The starting design is a 123-residue nanobody (VHH) modelled against the immunity protein CdiI-2 from Burkholderia.

Target sequence: MAIDLFCYLSIDRGAAESDLNKIRSNHSELFEGKFLISPVRDADFSLKEIAAEHGLVAESFFLVSLNDKNSADLIPIVSKILVDGFNGGAILILQDNEYRR

Starting design: EVQLVESGGGVVQPGRSLRLSCAASGFTVSYRAMHWVRQAPGKGLEWIGNIDSGGNTQYNPSLKSLVTISRDDSTNTLYLQMNSLRAEDTAIYYCARGYGSGAFPYLDFIYSWGKGTLVTVSS

Predicted structure:
Amino acid sequence: MAIDLFCYLSIDRGAAESDLNKIRSNHSELFEGKFLISPVRDADFSLKEIAAEHGLVAESFFLVSLNDKNSADLIPIVSKILVDGFNGGAILILQDNEYRR
Amino acid sequence: EVQLVESGGGVVQPGRSLRLSCAASGFTVSYRAMHWVRQAPGKGLEWIGNIDSGGNTQYNPSLKSLVTISRDDSTNTLYLQMNSLRAEDTAIYYCARGYGSGAFPYLDFIYSWGKGTLVTVSS
């Protein structure tokens, strides 16, 4: 089972990376084996278009991927951790780039 | 635990075709986006293309007519078919695993890399 959380952020890459590093540290059991988190990148035109369809002006983007197929039930928990973990901006999370979390 | 081993490289004459293989272990190739990337001598990394978990492919537009990526799930193996090779195709070719199942053309979204296999196109 392949599940990706597409995470679009209104804050810039540097601010997003800082907050994401704190999230990783606070939840290492999730992010060292059950879920993988990509580096944060600047949102390119294609990523900005997708976020705009959902009402977000994205500045940055990262991916969270299910790494252990037995952990799929944790996706709602991971989504909430991510929603709660970024300061000063909005986050849009789309499962498999289609399904808003 | 995760390993990606490329093979099939070597010296080939211009105009010929070559198929590279990437044997994967420690994960199922059909559950991840898989990539081919190359690096010519003295140059940066050049993304060739990828195949997503559903078997859909994307290619670097400059290479699209010359390459085909495929996957054999029964042997857990990724392939790169290259046609009409030129001297400029001389490079180390890397098989790579993406962070997720969706195929992004971003090099910074590659999670793990093989050791590479050298292709030299030379008369």

Numbering is sequential along each chain, rather than by an antibody scheme. All structures and binding effects are computed, and none has been tested experimentally.

The binder sits mainly on target strands and loops, using CDR3. Its aromatic residues Y99, F104, Y106, F109 and Y111 supply the packing, while S101 and G102 hydrogen-bond to target D4 and D108 forms a salt bridge with target R41. In CDR1, R32 hydrogen-bonds to target N67 and the backbone of target L66.

## Variant 1: D108->Y and Y111->L

Consider D108->Y with Y111->L in the binder. Together they are predicted to hurt binding severely. The pair removes the charge facing target R41 and the ring resting on target L36. No reliable bound arrangement emerges, and the two effects cannot be separated.

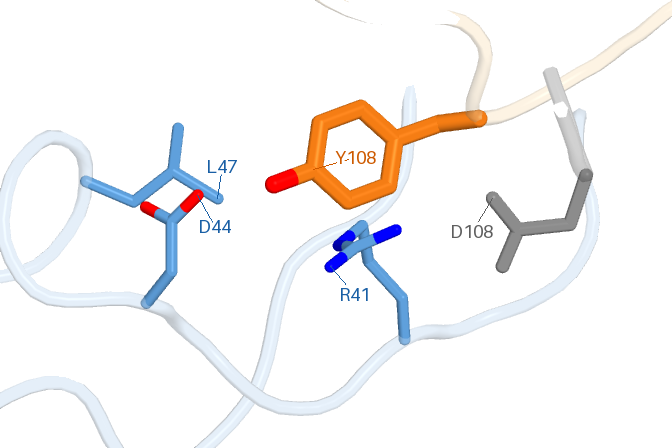
D108->Y overlaid on the earlier pose near target R41, D44 and L47, with the old side chain gray, the new one orange and target residues blue. These views use one predicted model apiece and draw its polar contacts as dashes; a bond that most other predictions lack is treated as absent in the text.

## Variant 2: S101->D

S101->D in the binder is expected to lower affinity sharply. Serine hydrogen-bonds to target D4 through both backbone and side chain, whereas the aspartate variant cannot be placed with confidence. Repulsion between neighboring carboxylates is a plausible cause.

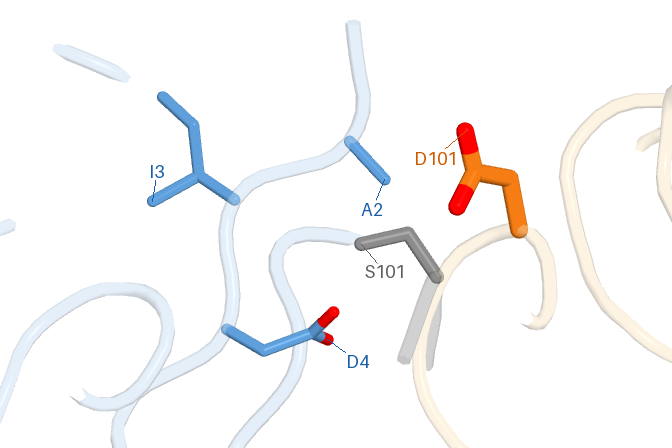
S101->D beside target A2, I3 and D4.

## Variant 3: Y31->D and R32->Y

With Y31->D and R32->Y, the binder is predicted to bind better. Y31 only grazes target M1 and A2, but D31 forms a salt bridge with target K69. Y32 gives up the arginine's hydrogen bonds and merely brushes target N67, and binder Y99 loses a backbone hydrogen bond to target S65. The new charge pair may outweigh these losses, although neither replacement is tested alone. This variant becomes the running best.

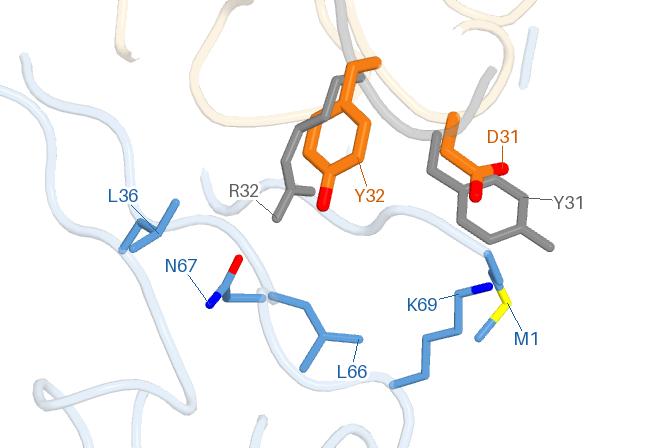
Y31->D and R32->Y with target M1, L36, L66, N67 and K69.

## Variant 4: D108->V and Y111->W

Next come D108->V and Y111->W, which together are predicted to impair binding greatly. Valine cannot keep the salt bridge to target R41, and tryptophan enlarges the ring that meets target L36. Either could matter, but the modelled complex is too uncertain to say which.

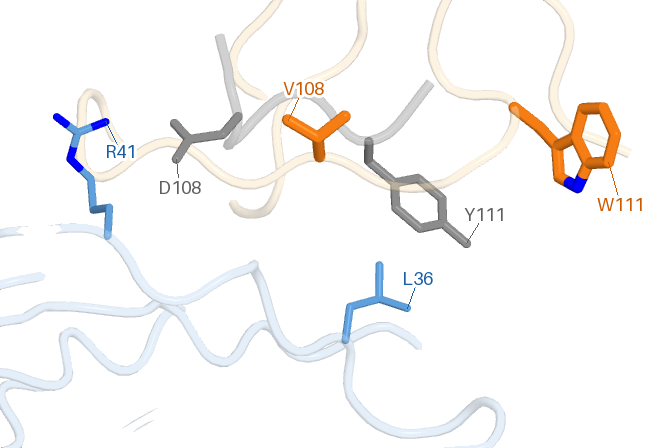
D108->V and Y111->W overlaid on the earlier pose, with target L36 and R41.

## Variant 5: G100->A

G100->A in the binder is expected to reduce affinity greatly. Glycine makes only glancing contact with target D4 and S65, while alanine packs against D4. Binder Y99 also regains its bond to target S65, and binder F109 reaches target L63. These added contacts do not explain the result; the loop may need a backbone shape that favors glycine.

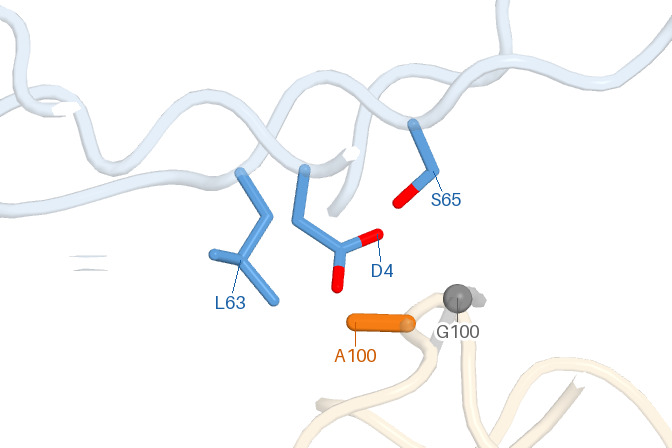
G100->A near target D4, L63 and S65.

## Variant 6: Y111->R

Carrying Y111->R, the binder is predicted to bind much worse. A flexible, charged side chain replaces the ring lying against target L36, and no dependable pose remains. This suggests that the small hydrophobic contact matters even with binder D108 intact.

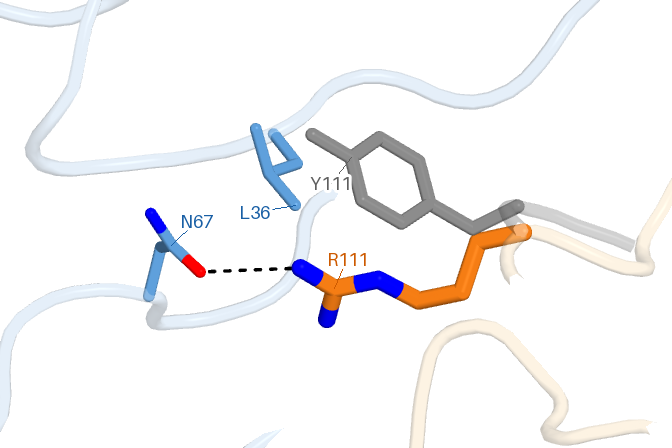
Y111->R with target L36 and N67.

## Variant 7: Y99->V and D108->G

Take Y99->V together with D108->G. The computed effect is a large loss of binding. Y99 spreads across target L36, I37, S38 and P39, a stretch valine is probably too small to cover, and glycine offers target R41 no charge. The binder's placement becomes uncertain, and neither replacement can be singled out.

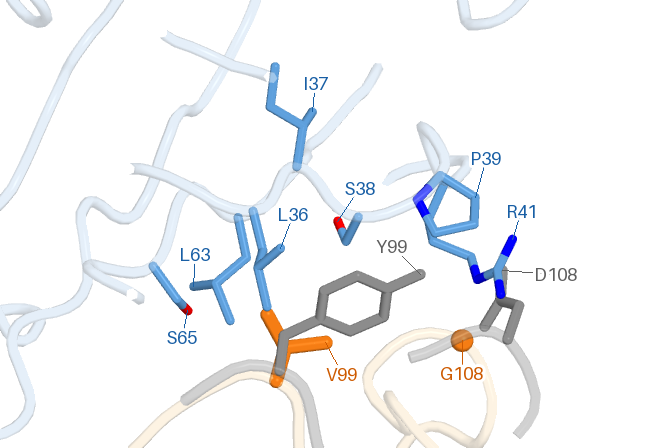
Y99->V and D108->G with target L36, I37, S38, P39 and R41.

## Variant 8: S101->K

S101->K in the binder is expected to raise affinity. Lysine loses the serine's side-chain hydrogen bond to target D4 but keeps the backbone bond and the packing against target A2. It also reaches target D96, packing against it and forming a salt bridge. A long, positive side chain appears to suit this acidic patch, and K101 joins the running best.

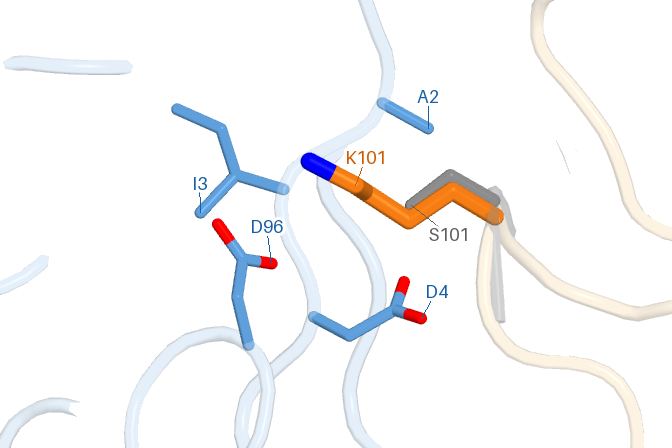
S101->K among target A2, I3, D4 and D96.

## Variant 9: Y99->V and D108->E

With Y99->V and D108->E, the binder is predicted to bind far worse, and no trustworthy complex is obtained. Glutamate preserves the charge that pairs with target R41, so lost tyrosine packing along target L36 to P39 is a reasonable suspect. The longer acid may also contribute.

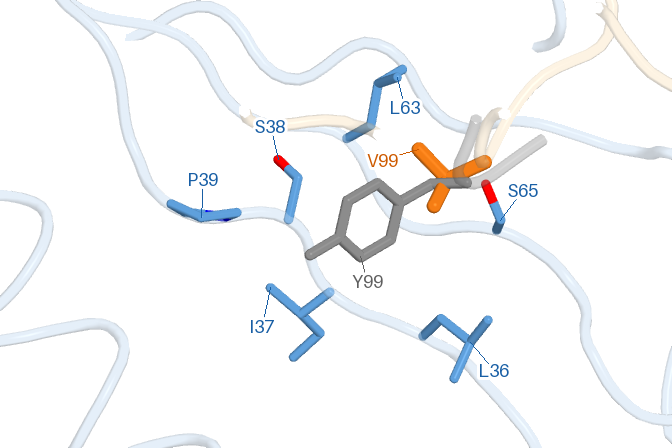
Y99->V beside target L36, I37, S38 and P39.

## Variant 10: G100->S and D108->E

Consider G100->S with D108->E. The pair is predicted to hurt binding badly. Unlike glycine, S100 packs against and hydrogen-bonds to target D4, while E108 keeps the salt bridge to target R41 and adds packing. Binder Y99 and F109 gain the same contacts as with G100->A, but binder D31 loses its bridge to target K69, and binder G102 its backbone bond to target D4. A side chain at position 100 may again disturb the loop, though its effect is not isolated here.

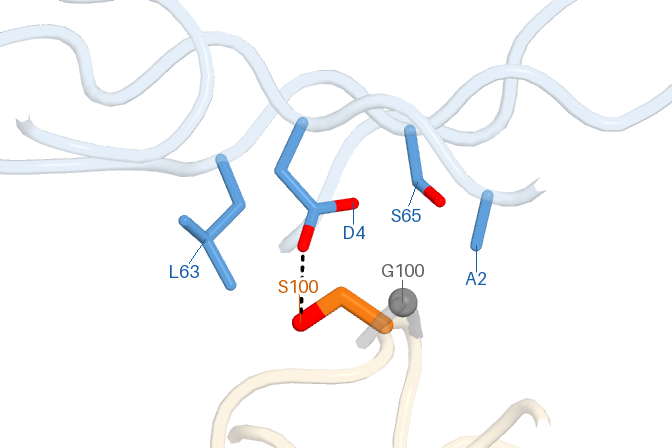
G100->S with target A2, D4, L63 and S65.

## Variant 11: F104->N

F104->N in the binder is expected to lower affinity steeply. Phenylalanine rests on a hydrophobic patch formed by target F6, F61 and L63. The smaller, polar asparagine is probably a poor match for that surface, and the variant finds no convincing position on the target.

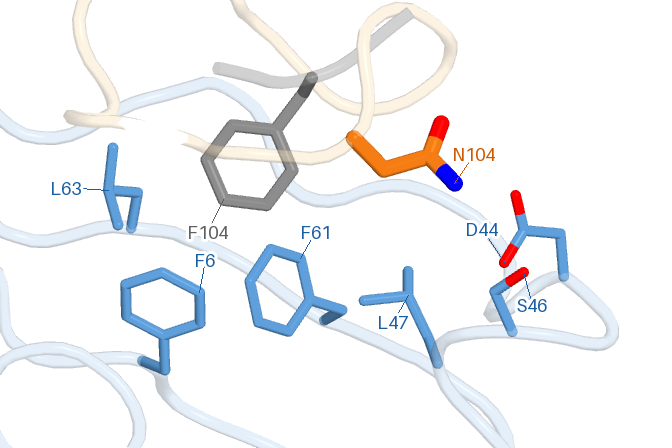
F104->N overlaid on the earlier pose, near target F6, L47, F61 and L63.

## Variant 12: G102->S

G102->S is predicted to make the binder hold the target more tightly. Serine retains glycine's backbone hydrogen bond to target D4, adds a side-chain bond to the same residue and packs against target F6. A small hydroxyl donor seems to fit well here, and S102 is carried into the running best.

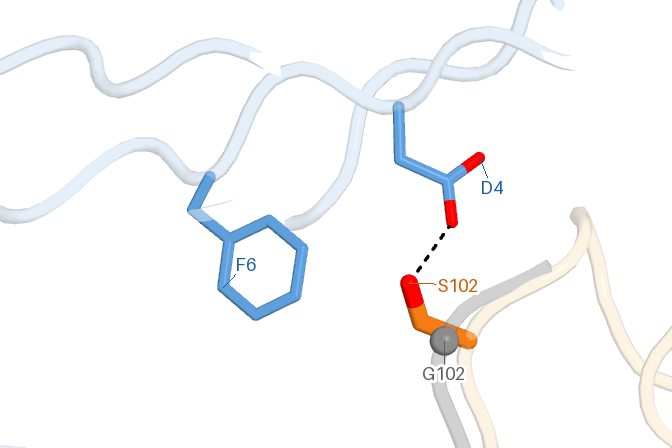
G102->S beside target D4 and F6.

## Variant 13: K101->E

Next is K101->E, which is predicted to hurt binding. Glutamate keeps the packing against target A2 and the backbone bond to target D4, but loses the bridge to target D96 and a hydrogen bond to the A2 backbone. Its negative charge lies close to both target aspartates, which probably outweighs a new hydrogen bond between binder Y32 and target N67. The running best keeps K101.

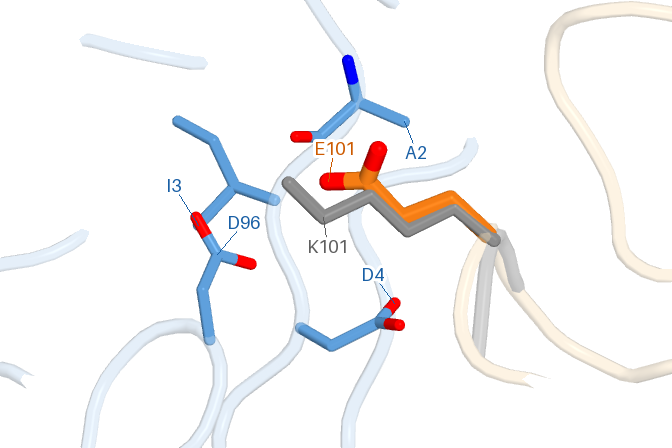
K101->E among target A2, I3, D4 and D96.

## Variant 14: S102->K

S102->K in the binder is expected to lower affinity. The backbone bond to target D4 and the packing against target F6 persist, but the hydroxyl's hydrogen bond disappears and no salt bridge replaces it. Short reach apparently matters more than positive charge at this position.

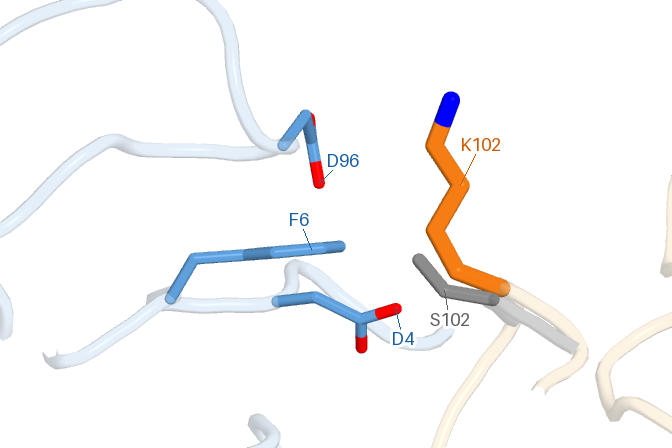
S102->K with target D4, F6 and D96.

## Variant 15: Y106->L

With Y106->L, the binder is predicted to bind much more weakly. Tyrosine packs against target R41, D44 and L47 and hydrogen-bonds to D44, whereas leucine makes no lasting contact. Binder F109 also loses touch with target P39. Hydrophobicity alone seems insufficient for this partly charged surface.

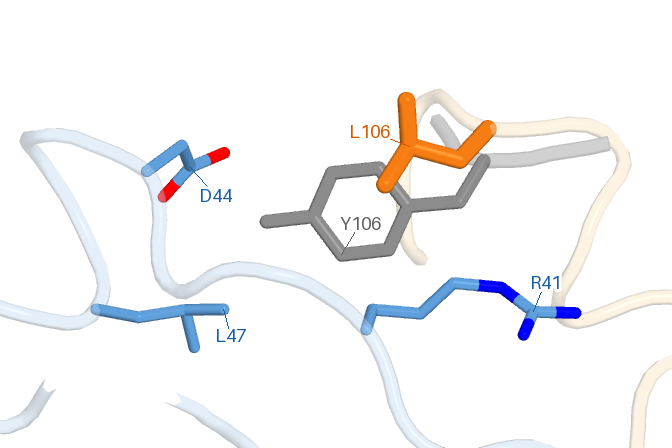
Y106->L near target R41, D44 and L47.

## Variant 16: V29->I

Take V29->I in the binder's CDR1. It is predicted to leave binding essentially unchanged. Neither side chain makes sustained contact with the target, which fits the neutral result, and the running best retains V29.

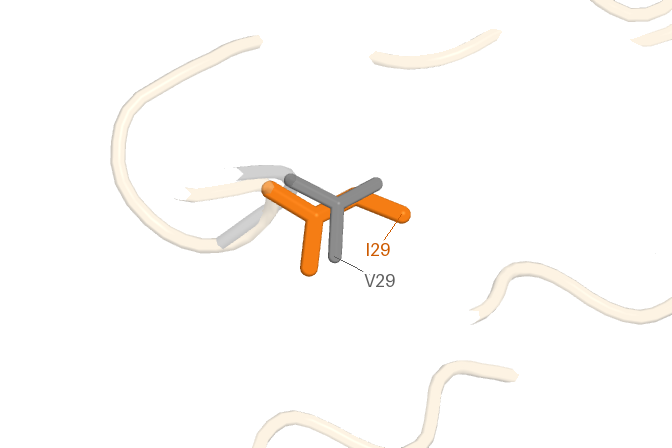
V29->I, with no target residue close enough to be drawn.

## Resulting design and target preferences

The best design overall is variant 12, which carries Y31->D, R32->Y, S101->K and G102->S. It is predicted to bind far better than the starting design, and its interface is modelled with confidence.

Final sequence: EVQLVESGGGVVQPGRSLRLSCAASGFTVSDYAMHWVRQAPGKGLEWIGNIDSGGNTQYNPSLKSLVTISRDDSTNTLYLQMNSLRAEDTAIYYCARGYGKSAFPYLDFIYSWGKGTLVTVSS

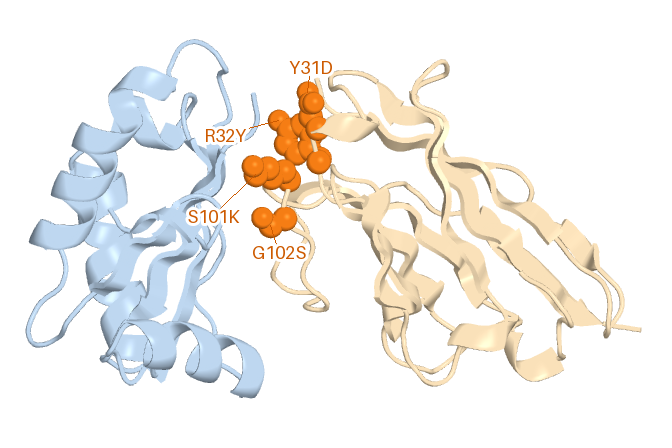
The whole final complex, with the target pale blue, the binder pale orange and side chains that differ from the start as orange spheres.

The predictions favor an aromatic CDR3. Binder F104 covers target F6, F61 and L63, Y106 offers both a ring and a hydroxyl around target D44, and Y111 rests on target L36. A nonaromatic replacement at each carries a large predicted cost. Binder Y99 along target L36 to P39 and D108 opposite target R41 also appear worth keeping, although they are altered only in pairs. Binder F109 lies against target S38, P39, R41 and F61 and is never varied.

Around this core, the predictions favor glycine at binder position 100, a long positive side chain at 101 reaching target D96, and a small hydrogen-bond donor at 102 for target D4. They also favor an acid at 31 facing target K69, examined only alongside Y32. They argue against adding a side chain at 100, placing an acid at 101, putting lysine at 102, or giving up the aromatic rings that cover the target surface.